The target was the GAF domain-containing protein from Gemmatimonadota bacterium.

Target sequence: MGMTRRSDQEKFDRFTELAARVLGVPILSVFLVGPRHGVVTSSAGLPAPLVLLLAHRFSRHVAASRRPLVIHDARAHPLGANTPAVQDGLVIAYAGVPLFDAGGGTLGTLCVMDTRPRVWTREQLERLYDVAWVLGHAVDWRAPRRPASEPRQWRRPAAGHGTPHPSQG

Starting minibinder sequence: SFEEEYELEEALEEILNEDEAENPEEYYEYMRRRIRRQAYRTLFNPDLSDEDKREEIFLGLEMLLDAYERSQ

The predicted pose of the binder on its target:
Amino acid sequence: MGMTRRSDQEKFDRFTELAARVLGVPILSVFLVGPRHGVVTSSAGLPAPLVLLLAHRFSRHVAASRRPLVIHDARAHPLGANTPAVQDGLVIAYAGVPLFDAGGGTLGTLCVMDTRPRVWTREQLERLYDVAWVLGHAVDWRAPRRPASEPRQWRRPAAGHGTPHPSQG
Amino acid sequence: SFEEEYELEEALEEILNEDEAENPEEYYEYMRRRIRRQAYRTLFNPDLSDEDKREEIFLGLEMLLDAYERSQ
């Protein structure tokens, strides 16, 4: 069988669409953390800009805590009480797991969502974790090209960006 | 160490390949472990470009999802 190489974006989009279908969830998204903010790299079920608007708070919490977040009904969850998308009924159920690189650094979050309350089964969460493990264990395969207005250097997502001192150290 | 992981991986493959995957859950676990081992091999393979590594990782993800679907 002849294989045609795909762009990174096409690979992500194929994955998110397949994963959402197989896992039986209406929305599945990959959220990657950057030096200053996160980026939704791929999303099935909703366009990436809408997912970023609706779910970035939950996904940033998962990446920062390095622990899964499982919410069957965000209207009854402390993180959801102050989230406009939840207050407007746009995101009600959420489950997210952290993405780590092989060195243990945080890449981001793999998450699933629904606009209705949903019981996330243990099996679904385990499969989500299994998928996240494989996705995150690649070597620097998502090294960004910087915009022309910034230095052309890859910066590792190492600890230290959230230092309490403004020295930027 | 890499050497210890390789030896463990080889031993696990021998055990699993003795036709232990007779039910869907055992099949899924076998495929999950195999795919995770392959991800490590991809990570440490100096002959693969970053693009080739990405291609192999996404292939592994598709295989993992297929294994789960079959386990249903």

All structures and binding outcomes here are computed predictions, and none was measured in an experiment.

The first design carried the binder mutations I35V, S49G and L65A, and its predicted binding showed a large loss relative to the starting sequence. L65, on the binder's third helix, had rested against target residues F15, L18, A19 and V22, whereas binder I35 only grazed the target and S49 lay in a loop without a lasting contact. The variant could not be placed reliably on the target. Alanine probably left that hydrophobic patch uncovered, although the mutations were not tested separately. The starting sequence remained the working design.

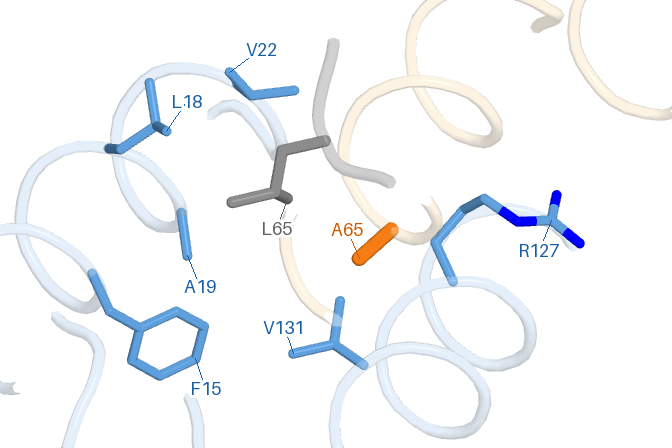
Binder mutation L65A, with the old side chain gray, the new one orange and target residues F15, L18, A19 and V22 among those in blue. These views use one predicted model apiece and draw its polar contacts as dashes; a bond that most other predictions lack is treated as absent in the text.

For the F44V and E69K variant, the interface was predicted to bind far better. Binder position 44, on the second helix, made no lasting contact with either side chain. On the third helix, E69 had leaned on target V22, which K69 only brushed. The binder shifted, and its Y40 lost contact with target W133. These contacts did not explain the gain. Both mutations entered the working design.

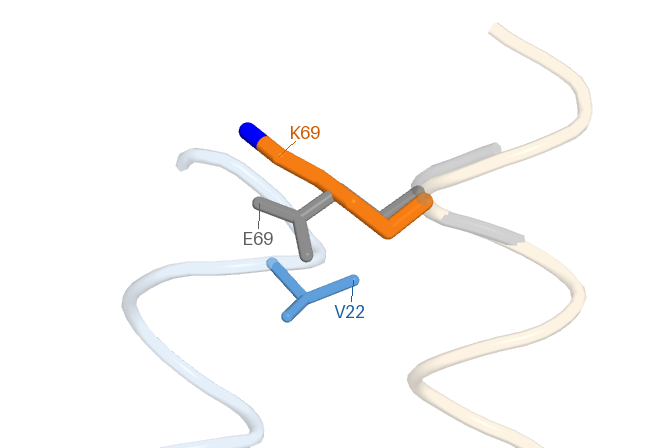
Binder mutation E69K beside target V22.

In the next design, Y28F and R32K sharply lowered predicted binding. On the binder's second helix, Y28 had hydrogen-bonded to target R127 and D130, and R32 had lain against that same aspartate. No dependable binding arrangement emerged for the variant. Both mutations look conservative, but phenylalanine lacks tyrosine's hydroxyl and lysine lacks arginine's broad, flat guanidinium group. Either loss may have mattered at this polar site, and neither mutation was kept.

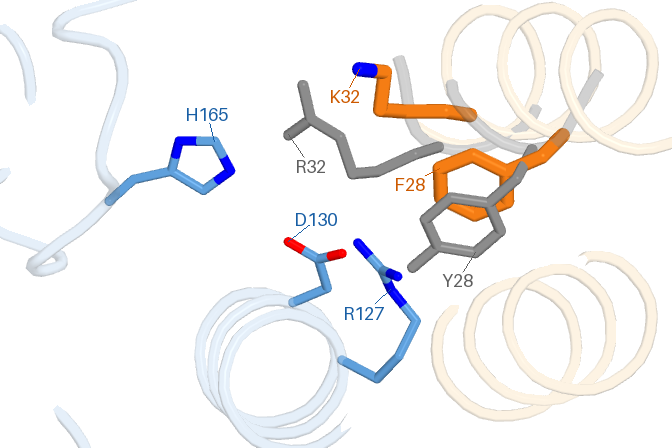
Binder mutations Y28F and R32K with target R127, D130 and H165.

What E62D produced was tighter predicted binding. E62, on the binder's third helix, had formed a salt bridge with target R14 while pressing against target R14 and L18. Aspartate, shorter by a methylene group, kept the salt bridge and gave up the packing as the binder shifted. It may have helped by preserving the charge pair while drawing a carboxylate away from the hydrophobic leucine. D62 joined the working design.

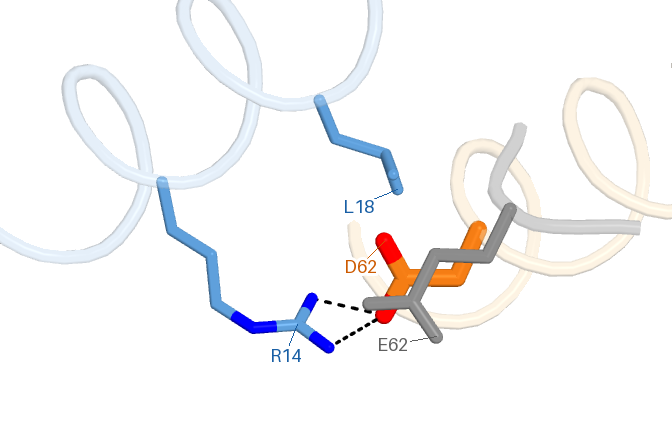
Binder mutation E62D with target R14 and L18.

The E25R, A39V and Y68I variant showed better predicted binding. Binder Y68 had contacted target L23, E123 and R127, with a hydrogen bond to the glutamate; isoleucine gave up that bond and settled against target V22, L23 and R127. On the second helix, V39 kept alanine's contact with target H137 and also reached target W133, while binder position 25 stayed free of the interface. As the binder moved, its Q72 gained a hydrogen bond to the backbone of target V22, and its Y28, E55 and I57 lost some contact. A closer hydrophobic fit at 39 or 68 plausibly outweighed those losses. All three mutations were carried forward.

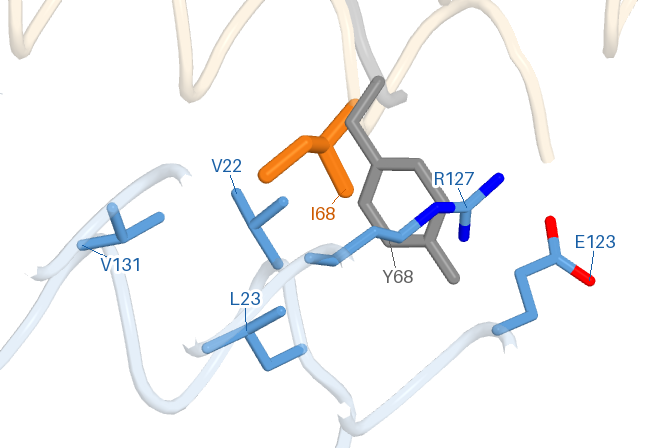
Binder mutation Y68I among target V22, L23, E123, R127 and V131.

When binding was modelled for R54W, L61V and S71W, the result was a large loss relative to the working design. All three sat on the binder's third helix. W54 spread over a wider patch, including target K11 and F12, but lost arginine's salt bridge with target D8. W71 replaced a hydrogen bond to target R127 with packing against target E123 and R127. V61 still met target F15, V134 and L135, though with a smaller side chain. Lost polar bonds or a looser core could have been responsible; touching more residues was evidently not enough. The design was dropped.

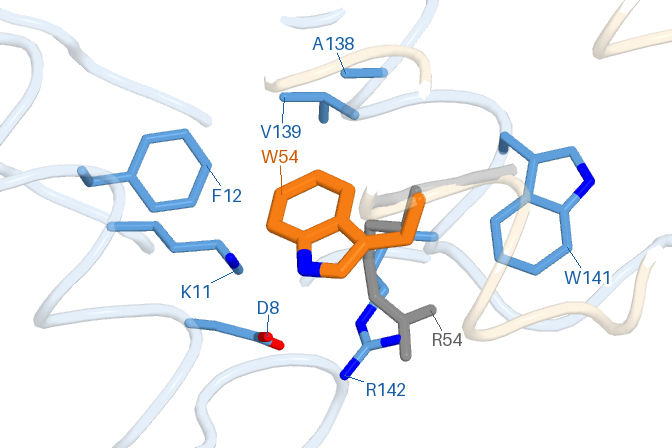
Binder mutation R54W with target residues including D8, K11, F12, A138, W141 and R142.

For the N17S, R25E and E56R variant, the interface was expected to bind about as well as before. Binder positions 17, in a loop, and 56, on the third helix, had no persistent partner before or after. Unlike R25, E25 formed a salt bridge with target R127, but it also approached the negatively charged target E123. Attraction and repulsion may have cancelled, a reason to inspect all the neighbors of a new charge. The working design stayed as it was.

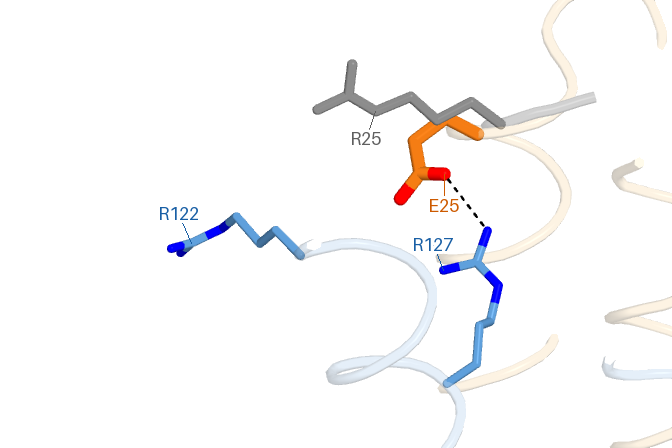
Binder mutation R25E with target R122 and R127.

Together, R25W, F58L and L64S greatly lowered predicted binding. Binder F58 had fitted against target K11, F12 and A138, and binder L64 against target D130 and V131, while R25 had no stable contact. The variant found no convincing position on the target. Shrinking the aromatic residue and exchanging leucine for a small polar serine probably stripped useful nonpolar surface from the third helix, though a role for W25 could not be excluded. None was retained.

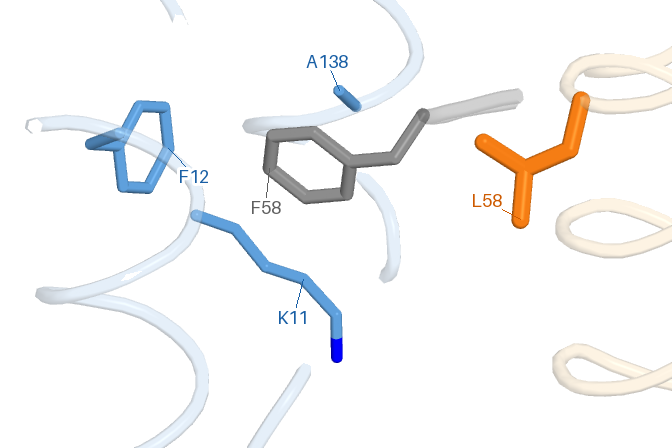
Binder mutation F58L with target K11, F12 and A138.

What L59E and K69E produced was essentially unaltered binding in the prediction. Binder position 59 did not engage the target in either form. E69 kept lysine's contact with target V22 and added a salt bridge with target R21, but the binder shifted and its E51 came near the like-charged target D8. That repulsion might have offset the new pair. The working design kept L59 and K69.

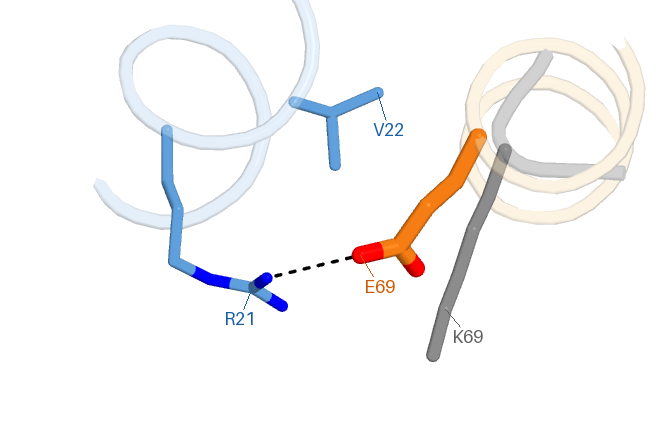
Binder mutation K69E beside target R21 and V22.

The T42I, F58W and L65D variant showed far poorer predicted binding. Binder T42 had made no regular contact, F58 had met target K11, F12 and A138, and L65 had covered target F15, L18 and A19. The new complex was too uncertain for its contacts to be read. Burying a charged aspartate on a hydrophobic patch is usually costly, so L65D was a reasonable suspect, consistent with the earlier design containing L65A. The combination was discarded without revealing each mutation's share.

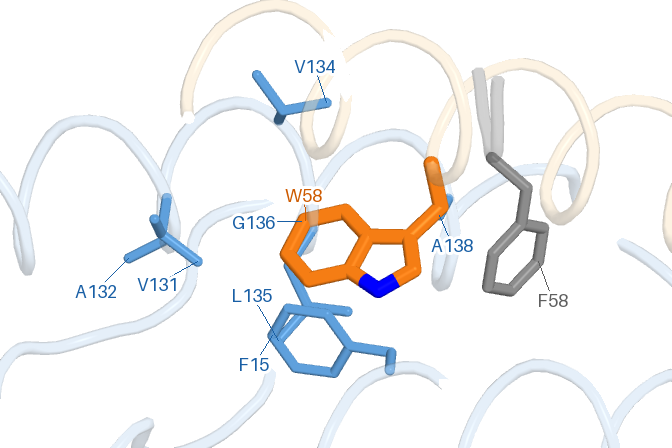
Binder mutation F58W with target residues including F15, V131, V134, L135 and A138.

Binding was next computed for R25E, D62E and I68A, and it fell below that of the working design. Binder I68 had nestled against target V22, L23 and R127, whereas alanine only skimmed V22 and R127. Binder E62 retained the salt bridge with target R14, and E25 found no steady partner this time. The binder shifted, bringing its L65 against target V22. Both the lost bulk at 68 and the reversal of the favorable E62D probably contributed, and the design was set aside.

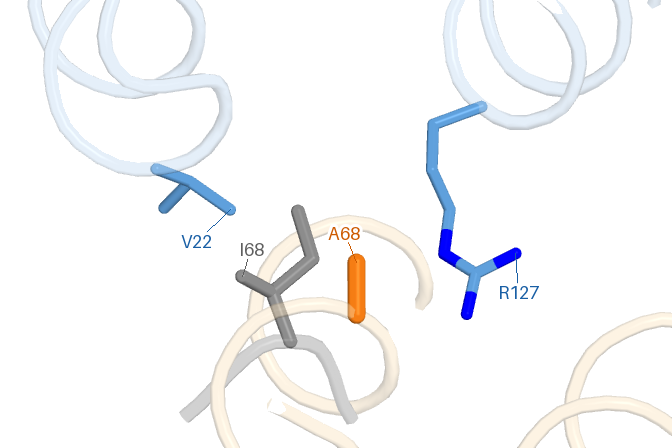
Binder mutation I68A with target V22 and R127.

For the E26D variant, the modelled interface bound much the same. Neither glutamate nor aspartate at this position on the binder's second helix held a contact with the target. Shortening a side chain outside the interface while preserving its charge presumably changed little, and E26 stayed.

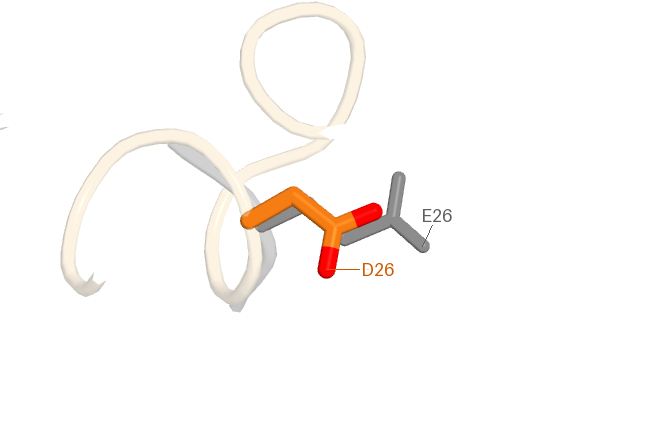
Binder mutation E26D, with no target residue near enough to be drawn.

R54P kept predicted binding roughly steady. Binder R54 had touched target D8 and W141 and formed a salt bridge with the aspartate. Proline retained only the contact with target W141, and the binder shifted. The salt bridge therefore seemed dispensable, making its loss a less likely explanation for the earlier design containing R54W. Proline often disrupts helices, but may have been tolerated this near the start of the third. The working design retained R54.

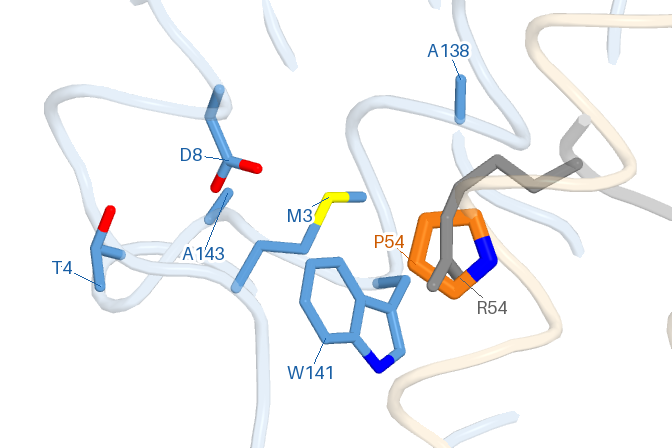
Binder mutation R54P with target residues including D8, A138 and W141.

What E13D, F58W and G60L produced was tighter computed binding. Binder W58 kept phenylalanine's contacts with target K11, F12 and A138 and extended to target F15 and L135. Binder position 13, on the first helix, stayed out of the interface, and L60 only grazed target V134, as glycine had. The binder moved, and its R54 traded the salt bridge with target D8 and contact with W141 for target A138 and D140. Fuller coverage of a hydrophobic pocket by the larger ring was the likeliest explanation, though it was not isolated. The result also strengthened the suspicion of L65D in the earlier design containing W58. All three mutations entered the working design.

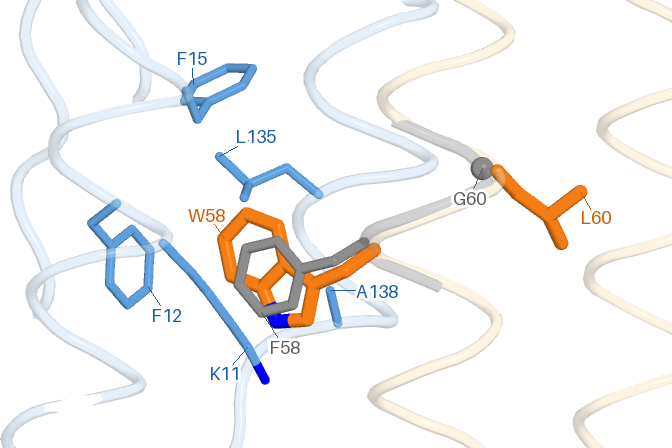
Binder mutations F58W and G60L with target K11, F12, F15, L135 and A138.

The Y28E, R36L and E55Y variant showed much poorer predicted binding. Binder Y28 had hydrogen-bonded to target D130; glutamate instead paired with target R127 and came near the like-charged target E123. Y55 lost glutamate's salt bridge with target K11. L36 kept arginine's contact with target W133 and added target D130, but binder R32 left that aspartate as the complex rearranged. Depriving charged target residues of their polar partners probably cost more than the new contacts returned. The mutations were not kept.

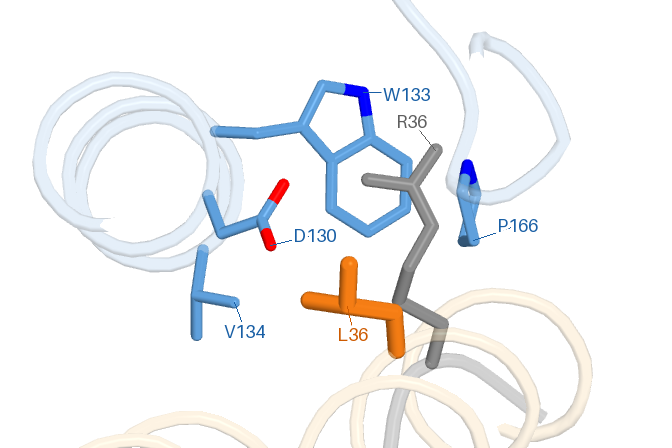
Binder mutation R36L with target D130, W133, V134 and P166.

Binding was modelled for R36M, L64Y and Q72Y, and the result was a loss relative to the working design. Binder M36 reached beyond target W133 to D130 and V134. Y64 kept leucine's contacts and added a hydrogen bond to target D130, while Y72, at the binder's end, preserved the bond to the backbone of target V22. The shifted binder gained contacts with target W141, but its Y28 lost the hydrogen bond to target D130 and its R54 left target A138 and D140. The new interactions may have displaced better ones, and the design was dropped.

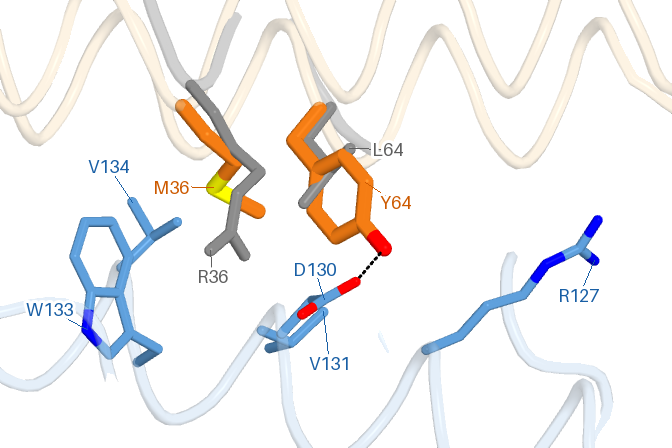
Binder mutations R36M and L64Y with target R127, D130, V131, W133 and V134.

For the V44L, E56R and K69E variant, the interface was predicted to bind about the same. Binder positions 44 and 56 remained without lasting contacts despite a shift in the complex. Binder E69 again lay against target V22 and added a salt bridge with target R21, and again no benefit appeared. A charge pair at the rim may be worth little because water already satisfies both partners. The working design was unchanged.

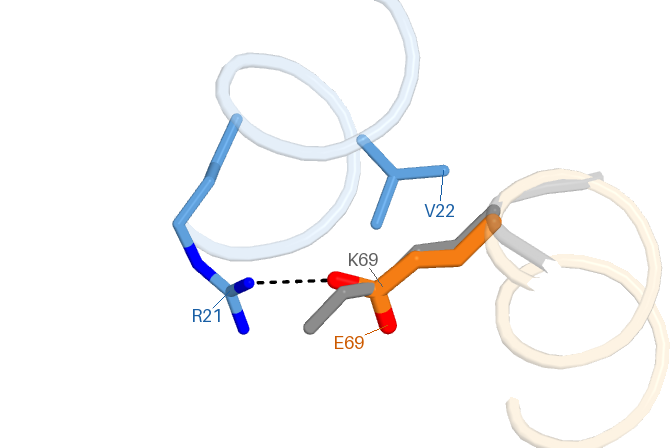
Binder mutation K69E with target R21 and V22.

The best design overall carried E13D, E25R, A39V, F44V, F58W, G60L, E62D, Y68I and E69K. It was predicted to bind far better than the starting sequence, with a confidently modelled interface.

Final sequence: SFEEEYELEEALDEILNEDEAENPREYYEYMRRRIRRQVYRTLVNPDLSDEDKREEIWLLLDMLLDAIKRSQ

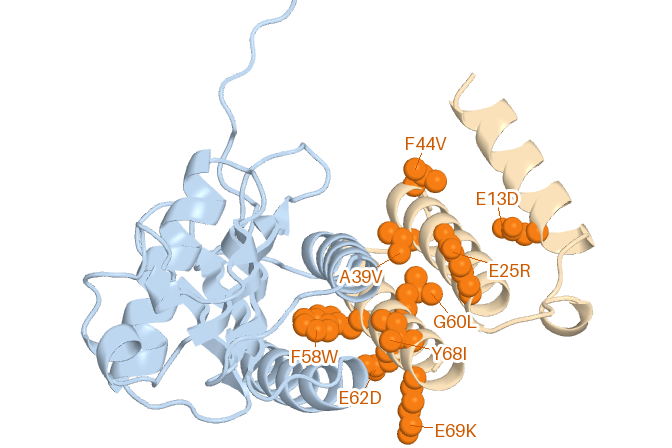
The final complex, with the target pale blue, the binder pale orange and the side chains that differ from the start as orange spheres.

The predictions favored a hydrophobic face along the binder's third helix: a large aromatic W58 against target F12, F15 and L135, leucines at 61, 64 and 65 across the surface around target F15, L18, V131 and V134, and a branched I68 against target V22 and L23. On the second helix, V39 extended this face to target W133 and H137, with binder R36 and L43 alongside.

Around that core, the favored design offered polar partners: binder Y28 and R32 for target D130, E55 for target K11, S71 for target R127, and Q72 for the backbone of target V22. Aspartate was preferred to glutamate at binder position 62, while position 54 tolerated proline and position 69 accepted either charge. Although the evidence came from combined mutations, the predictions argued against small or charged residues at 65, smaller side chains at 58, 61, 64 or 68, and changes that broke the hydrogen bond between binder Y28 and target D130. Extra salt bridges at the rim brought no clear predicted gain.